# Designing a minibinder against ferritin

The starting design is a three-helix minibinder of 71 residues, modelled against ferritin from a bacterium of the PVC group.

Target sequence: MISKKMAKEINAQINREFFSAFLYLAMANDALDKGYNGTYRWMTLQFQEEQEHALKFSKYLQDQGVKVELAAMEAPKTSWKGILEMYEDALAHEKKVTAWIYGLNSLAIAEKDYATQSMLKWFIDEQVEEEASVSEAISAISMAGNSSGALYMVDHRLGKRED

Starting design: DDDEGWELFQLFLKAKRAPDDDDIADEYASLLRSAIDRLRRRGDGSSEEKNRLKHYENALDENEAERRARQ

Structure prediction before any mutation:
Amino acid sequence: MISKKMAKEINAQINREFFSAFLYLAMANDALDKGYNGTYRWMTLQFQEEQEHALKFSKYLQDQGVKVELAAMEAPKTSWKGILEMYEDALAHEKKVTAWIYGLNSLAIAEKDYATQSMLKWFIDEQVEEEASVSEAISAISMAGNSSGALYMVDHRLGKRED
Amino acid sequence: DDDEGWELFQLFLKAKRAPDDDDIADEYASLLRSAIDRLRRRGDGSSEEKNRLKHYENALDENEAERRARQ
Repeated sequence: MISKKMAKEINAQINREFFSAFLYLAMANDALDKGYNGTYRWMTLQFQEEQEHALKFSKYLQDQGVKVELAAMEAPKTSWKGILEMYEDALAHEKKVTAWIYGLNSLAIAEKDYATQSMLKWFIDEQVEEEASVSEAISAISMAGNSSGALYMVDHRLGKRED
Repeated sequence: DDDEGWELFQLFLKAKRAPDDDDIADEYASLLRSAIDRLRRRGDGSSEEKNRLKHYENALDENEAERRARQ
């Protein structure tokens, strides 16, 4: 049986995953407004994936007999200088999410909550890949330097993301 | 072709790594002009294609400005 403390912490994580989704949607909208159609597509796919993460946590709580209760969320940032800042902010955000998921895992270990440890493995592996993919985007964008033409060439490639 | 932007980016990097090599700059300019000509002939009017045309034209202008600065 999941502890009340673990259930509360997973419920807070559901809120954070939905906030992540809305942050990526805000980035997608700003990218489209600025003419970065590749990043618009990239961030739209990430928005969809973060919703799936929130629902995956939600299903786990429901399987444990716990009602999910969503709380208030802050509005995401609405404008960036360009796509480099978007991906840099995304990486910083993903590192916070990783730290929160590691905190959940530490609590599960301390409580000998084997079911929660097993469930969290998927999210731990996912965060490794999330940070890597954003870091690769930052590297490619950085190589364009100050060339707006080269930046749009990289942006087009980013839009060919497959998920 | 969806790989055209990536081929152009690779030539951009090659030109950046060898800024005094006019043959590389010519190859990059040639591929840019070909892409620009195709975009102008398609003429579908979409905002995405207009934006791509604008930025490819800017890239060609940047390449010429770099060559002029080395005279």

The binder lies mainly against ferritin's helical stretch from S148 to K160. On binder helix 1, F9 rests among the target's M143, A144, A150, M153 and V154, flanked by L8, F12 and L13. Helix 2 adds Y28 against ferritin's M153, while helix 3 runs from the target's G35, N37 and R41 past Y152 to S147.

The structures and binding effects described here may be plausible, but they are predictions rather than measurements. Each step is compared with the baseline, the best design so far. Changes always refer to the binder, and residues numbered above 71 always belong to ferritin.

## Step 1

What happens when F9L, Y28W, L32V and E48G alter all three helices?

Result: Predicted affinity decreases sharply, and no reliable pose emerges. In the baseline, F9 fills a hydrophobic patch, Y28 and, faintly, L32 meet M153, and E48 pairs with ferritin's R41. Reshaping several nonpolar contacts may spoil the fit, but no single change can be blamed.

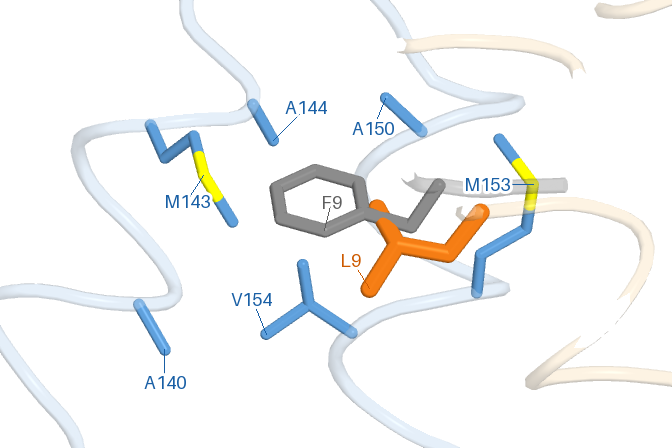
F9L near ferritin's M143, A150, M153 and V154, with the old side chain gray, the new one orange and target residues blue. The close-ups each come from a single predicted structure, whose polar contacts are dashed; a bond that most other predictions lack is treated as absent in the text.

## Step 2

How does the binder fare with D2S in the opening loop, K16A on helix 1, and E48M and H55A on helix 3?

Result: The set is predicted to diminish binding. A16 loses lysine's hydrogen bond to the M143 backbone, and M48 still touches ferritin's N37 but cannot form the salt bridge to its R41. A55 stays against Y152, and S2 remains peripheral. Which loss matters is unresolved.

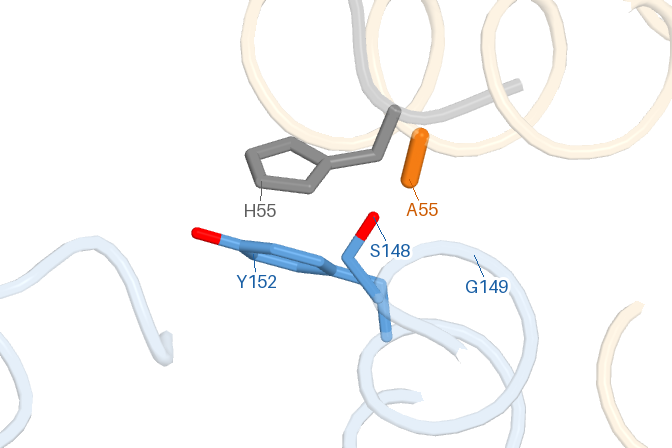
H55A beside ferritin's S148, G149 and Y152.

## Step 3

What does R52I, on helix 3, do alone?

Result: It is predicted to be harmless, with about the same binding. Arginine's hydrogen bond to H156 gives way to isoleucine packing against Y152, apparently an even trade. The baseline stays.

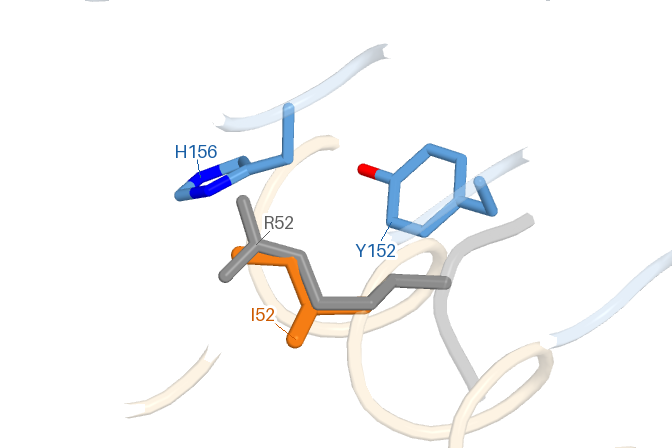
R52I with ferritin's Y152 and H156.

## Step 4

What follows from L8Q and L13M on helix 1 with E62R on helix 3?

Result: The trio is computed to be strongly unfavorable, leaving the binder's placement uncertain. L8 and L13 cover M153 and M143, while E62 hydrogen-bonds to S147. Polar glutamine may suit a methionine surface poorly, and arginine cannot accept hydrogen bonds as glutamate does.

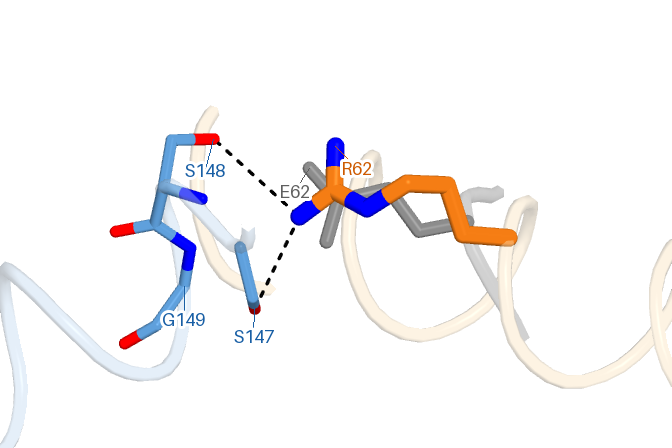
E62R near ferritin's S147, S148 and G149.

## Step 5

How do L8Y, F9W and K16R on helix 1 combine with N58H on helix 3?

Result: They are predicted to diminish binding greatly, and the model settles on no dependable arrangement. Larger rings at 8 and 9 could crowd the surface around M153. The lysine that bonds to M143 and the asparagine that grazes S148 also change, so crowding is only one possibility.

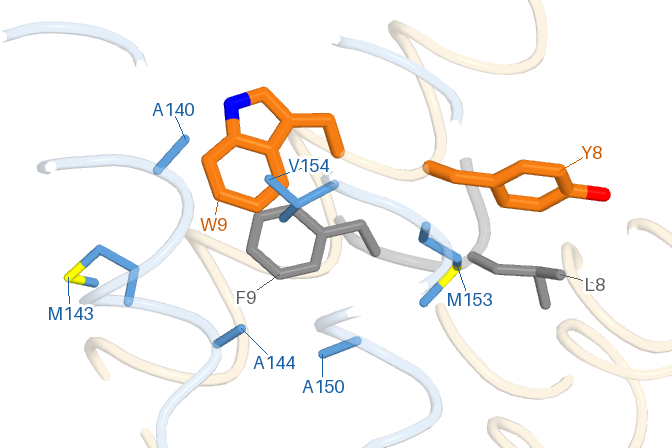
F9W and L8Y beside ferritin's M143, A150, M153 and V154.

## Step 6

What is the effect of D2N, G5M, F9L and Y28K, spread from the opening loop to helix 2?

Result: Predicted affinity decreases steeply, with no trustworthy complex to inspect. G5 lies close to M153 and H156, where methionine may not fit. Replacing F9 and Y28 also removes two rings from M153 and introduces a charge nearby.

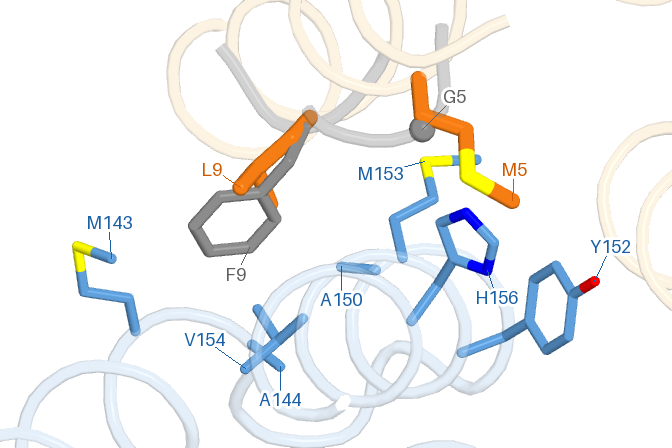
F9L and G5M near ferritin's M153, V154 and H156.

## Step 7

Where do F12S, Y28F, R52S and E62D, drawn from all three helices, take the design?

Result: The combination is predicted to be very harmful, and docking becomes uncertain. Serine probably cannot replace the F12 ring across A144, S147 and A150. Shorter side chains at 52 and 62 may also fall short of H156 and S147, while F28 keeps a ring but lacks the hydroxyl.

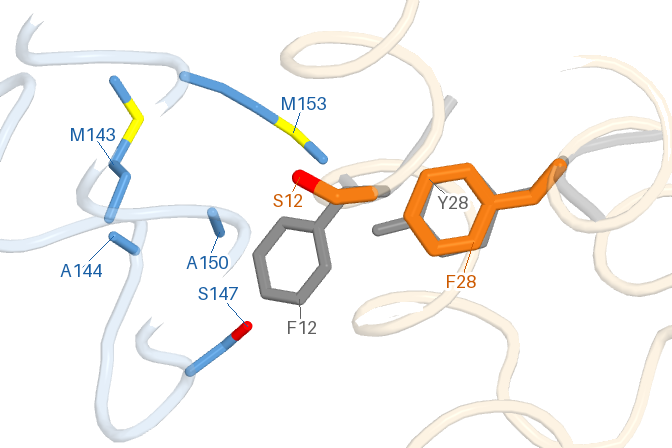
F12S and Y28F laid onto the baseline pose, near ferritin's A144, S147, A150 and M153.

## Step 8

What comes of D2V in the loop, F9D on helix 1, and H55N and A59F on helix 3?

Result: A large decrease in affinity is predicted, without a credible pose. Aspartate at 9 would put a charge into the hydrophobic patch, which is usually costly. Phenylalanine might also crowd G149, which A59 just reaches, and asparagine offers Y152 less surface than histidine.

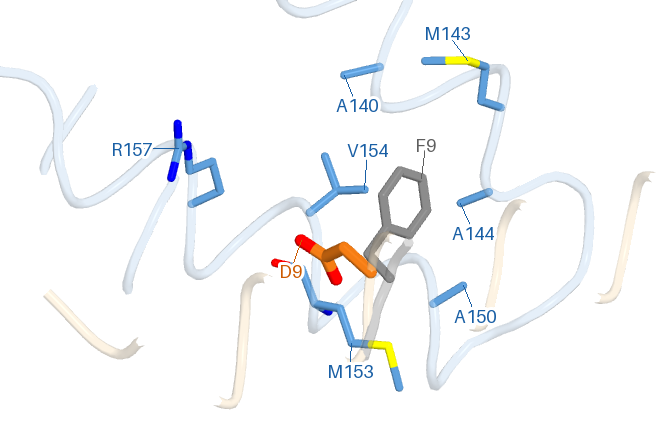
F9D laid onto the baseline pose, among ferritin's M143, A150, M153 and V154.

## Step 9

What does F9L do by itself on helix 1?

Result: Predicted affinity decreases. Leucine keeps the contact with V154 but loses M143, A144, A150 and M153, and a new salt bridge from the binder's D2 to K160 does not compensate. Hydrophobicity alone seems insufficient here: the patch appears to need the breadth of the phenyl ring.

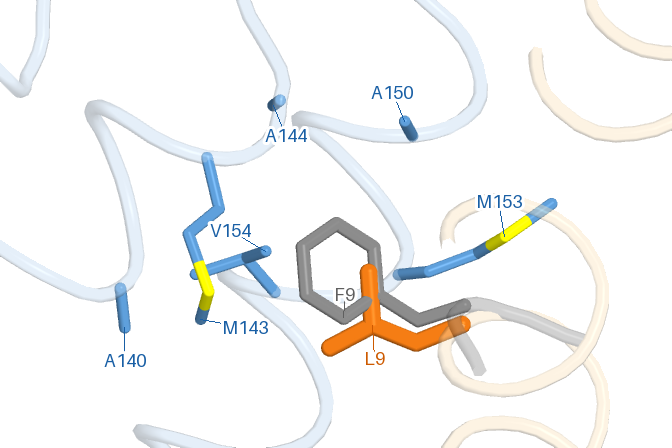
F9L with ferritin's M143, A144, A150, M153 and V154.

## Step 10

How does G5D on helix 1 work with N51D, R52L and Y56E on helix 3?

Result: These changes are computed to be highly unfavorable, and no convincing pose remains. Two new acids would sit near nonpolar M153, which G5 and Y56 skim. D51 also lacks the side-chain donor that N51 can offer the backbone of ferritin's G35, and L52 cannot hydrogen-bond to H156.

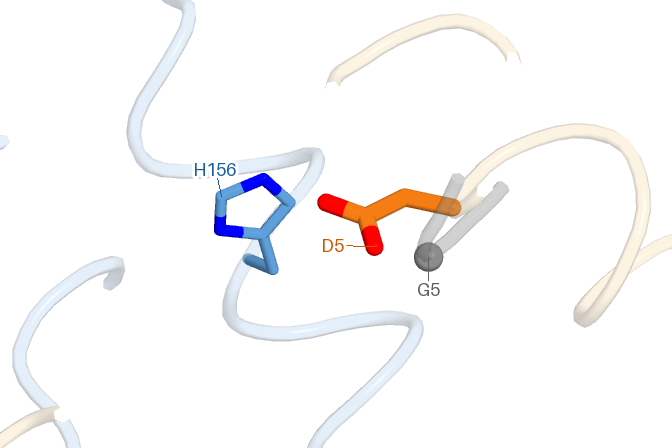
G5D laid onto the baseline pose, beside ferritin's H156.

## Step 11

What happens with one change per helix: W6Y, Y28V and N51Q?

Result: Binding is predicted to diminish markedly, with the binder's position unresolved. Smaller side chains may weaken the packing of W6 on R157 and Y28 on M153. Glutamine's extra carbon could also misplace the amide that bonds to ferritin's G35.

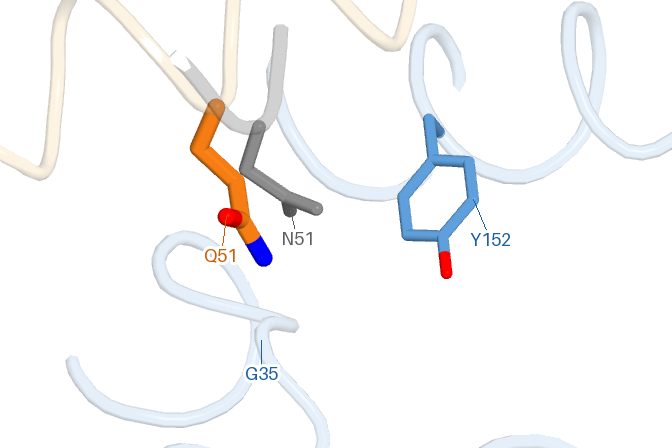
N51Q near ferritin's G35 and Y152.

## Step 12

What do L13M and L32M, on helices 1 and 2, yield with E48H and N51S on helix 3?

Result: Together they are predicted to be severely harmful, and the modelled complex is unreliable. Flexible methionines replace leucines near M143 and M153, while the polar residues facing ferritin's R41 and G35 both change. The original contacts do not explain so large a drop.

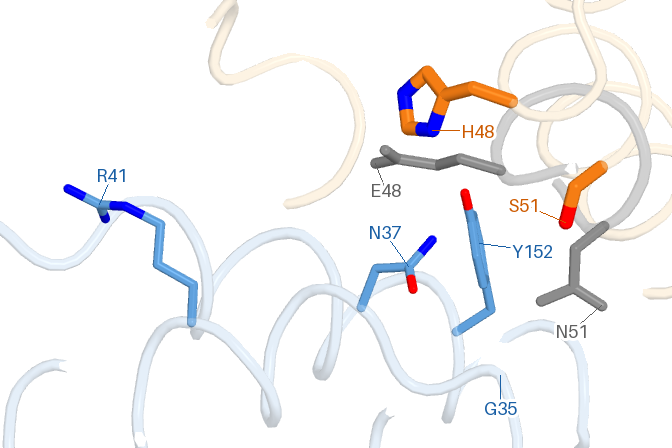
E48H and N51S near ferritin's G35, N37 and R41.

## Step 13

How does L8K on helix 1 fare alongside E48D, N51E and R52H on helix 3?

Result: Predicted affinity decreases greatly, again without a well-defined pose. Lysine brings a charge to where L8 covers M153, and glutamate is a poor partner for a backbone carbonyl such as that of ferritin's G35. The residues facing the target's R41 and H156 also shorten.

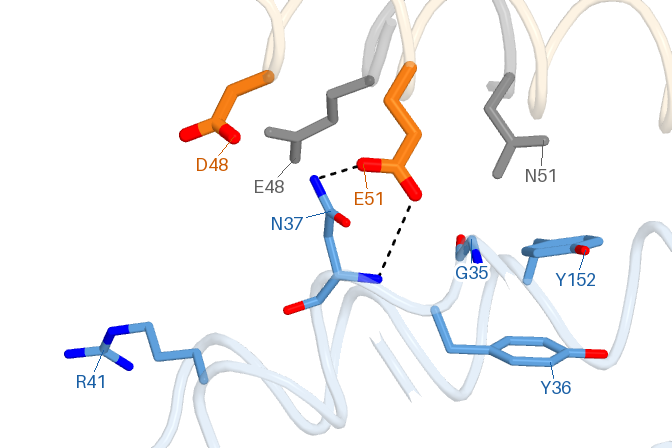
N51E and E48D near ferritin's G35, N37 and R41.

## Step 14

What happens when helix 3 receives N51S, R52I and H55G?

Result: The trio is predicted to boost binding and becomes the baseline. S51 keeps the hydrogen bond to ferritin's G35 backbone and adds one to its N37. I52 packs against H156, while G55 only brushes G149 and Y152.

Farther along the helix, N58 gains a hydrogen bond to S148, E62 bonds to that residue's backbone, and A59 meets G149. Less bulk may let the helix settle closer. Since R52I alone was neutral, the gain probably needs at least one of the other changes.

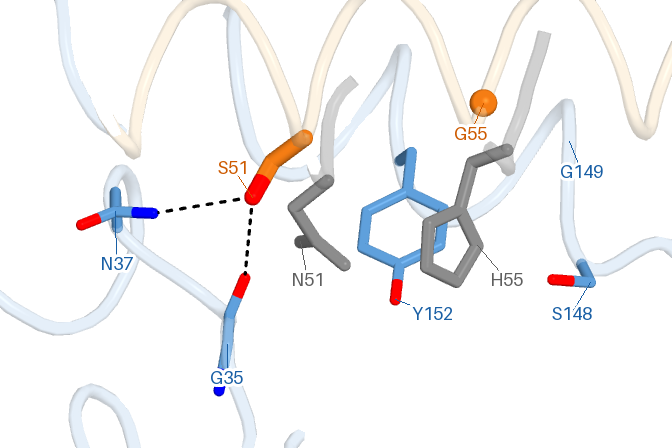
N51S and H55G with ferritin's G35, N37, G149 and Y152.

## Step 15

What does E48A, also on helix 3, do to this baseline?

Result: Predicted affinity increases, and the change is carried forward. Alanine gives up the salt bridge to ferritin's R41 and only grazes its N37, but the binder's I52 now reaches M153. Exposed salt bridges often contribute little, and helix-friendly alanine may allow better seating in this background.

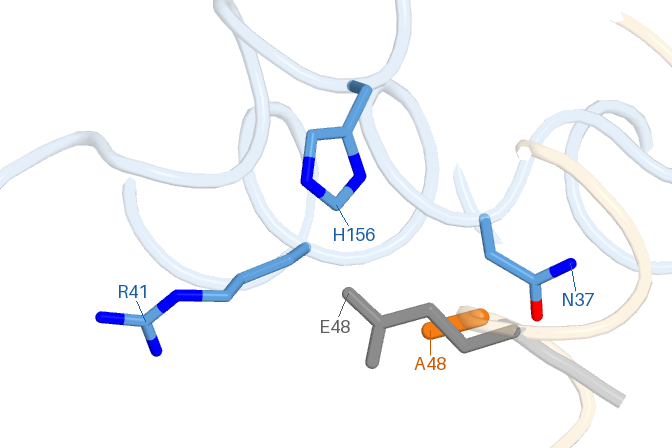
E48A near ferritin's N37, R41 and H156.

## Step 16

What follows from Y28F on helix 2 with S47D and Y56W on helix 3?

Result: The set is computed to be strongly unfavorable. F28 and W56 both still touch M153, but D47 loses the hydrogen bond from the binder's backbone to ferritin's N37. W6 also leaves V154, and I52 leaves M153. Bulky tryptophan may displace its neighbors, though its effect is not isolated.

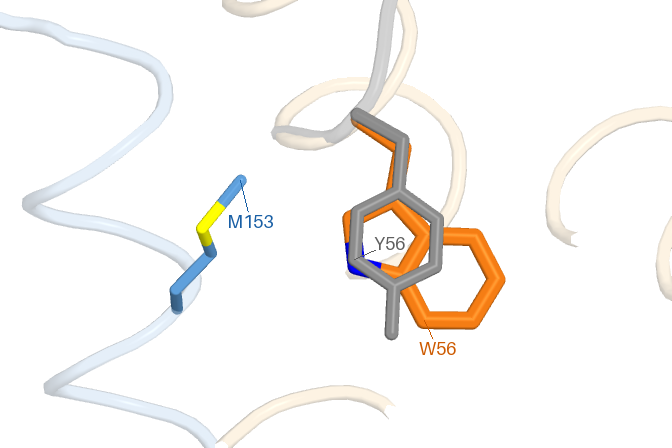
Y56W beside ferritin's M153.

## Step 17

How does D23A on helix 2 combine with K54H, N58L and D61A on helix 3?

Result: The group is predicted to be helpful and becomes the baseline. L58 trades a hydrogen bond to S148 for packing against both S148 and Y152. H54 maintains lysine's contact with Y152, and S51 now packs against ferritin's N37. Positions 23 and 61 have no lasting target contact before or after. Better coverage of the tyrosine ring is a plausible, unproven explanation.

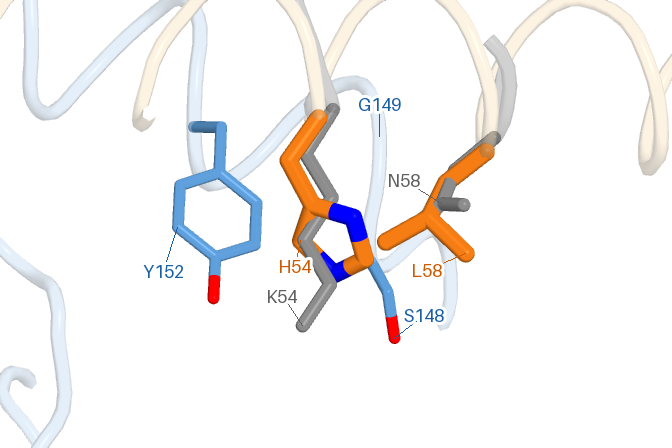
N58L and K54H with ferritin's S148, G149 and Y152.

## Step 18

What is the effect of F12Y and L13M on helix 1 with I52L and H54V on helix 3?

Result: They are predicted to diminish binding, so the baseline stays. Y12 adds a hydrogen bond to the A144 backbone, M13 and V54 keep their partners, and S51 rearranges its contacts. However, L52 loses M153, W6 loses V154, and K16 no longer bonds to M143. These losses appear to outweigh the gains.

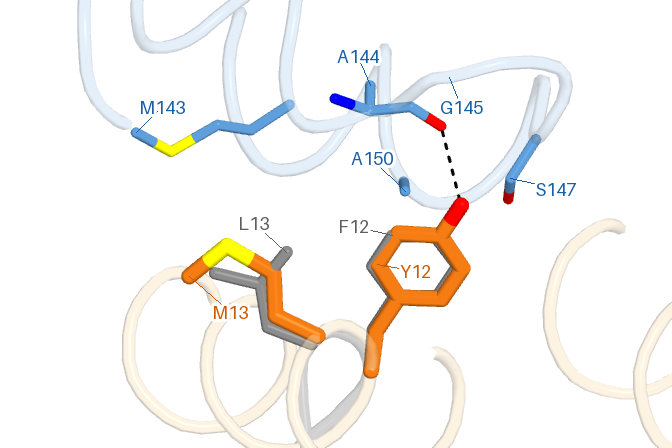
F12Y and L13M near ferritin's M143, A144, S147 and A150.

## What this ferritin surface asks of a binder

The best design comes from step 17, and its predicted binding is far better than the start's, with a confidently modelled interface. It carries D23A, E48A, N51S, R52I, K54H, H55G, N58L and D61A.

Final design: DDDEGWELFQLFLKAKRAPDDDAIADEYASLLRSAIDRLRRRGDGSSAEKSILHGYELALAENEAERRARQ

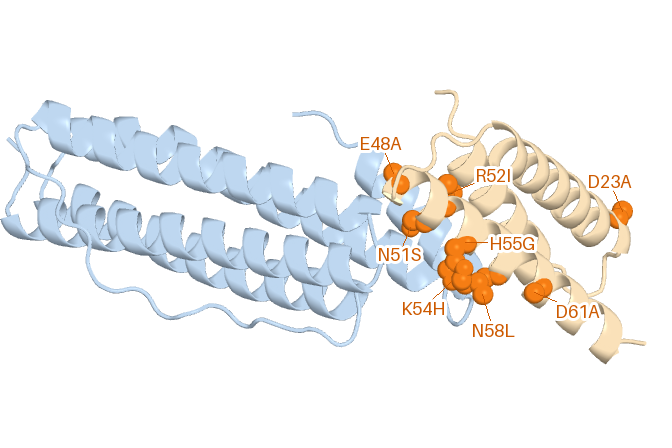
The final complex, with ferritin pale blue, the binder pale orange and side chains that differ from the start as orange spheres.

The predictions favor broad nonpolar coverage of ferritin's M143, A144, A150, M153 and V154. Phenylalanine at binder position 9 has the most direct support, backed by W6, F12 and L13, while L8, Y28, I52 and Y56 surround M153.

On helix 3, they favor small residues at 48, 51, 55 and 59, with H54 and L58 against Y152. Polar contacts line the edges: binder D3 pairs with R157 and K160, K16 bonds to M143, S47 and S51 bond to ferritin's N37 and G35 respectively, and E62 bonds to S147 through G149. The salt bridge to ferritin's R41 appears dispensable.

The predictions argue against shrinking F9 and, less certainly because those changes came in groups, against adding charge or bulk around M153.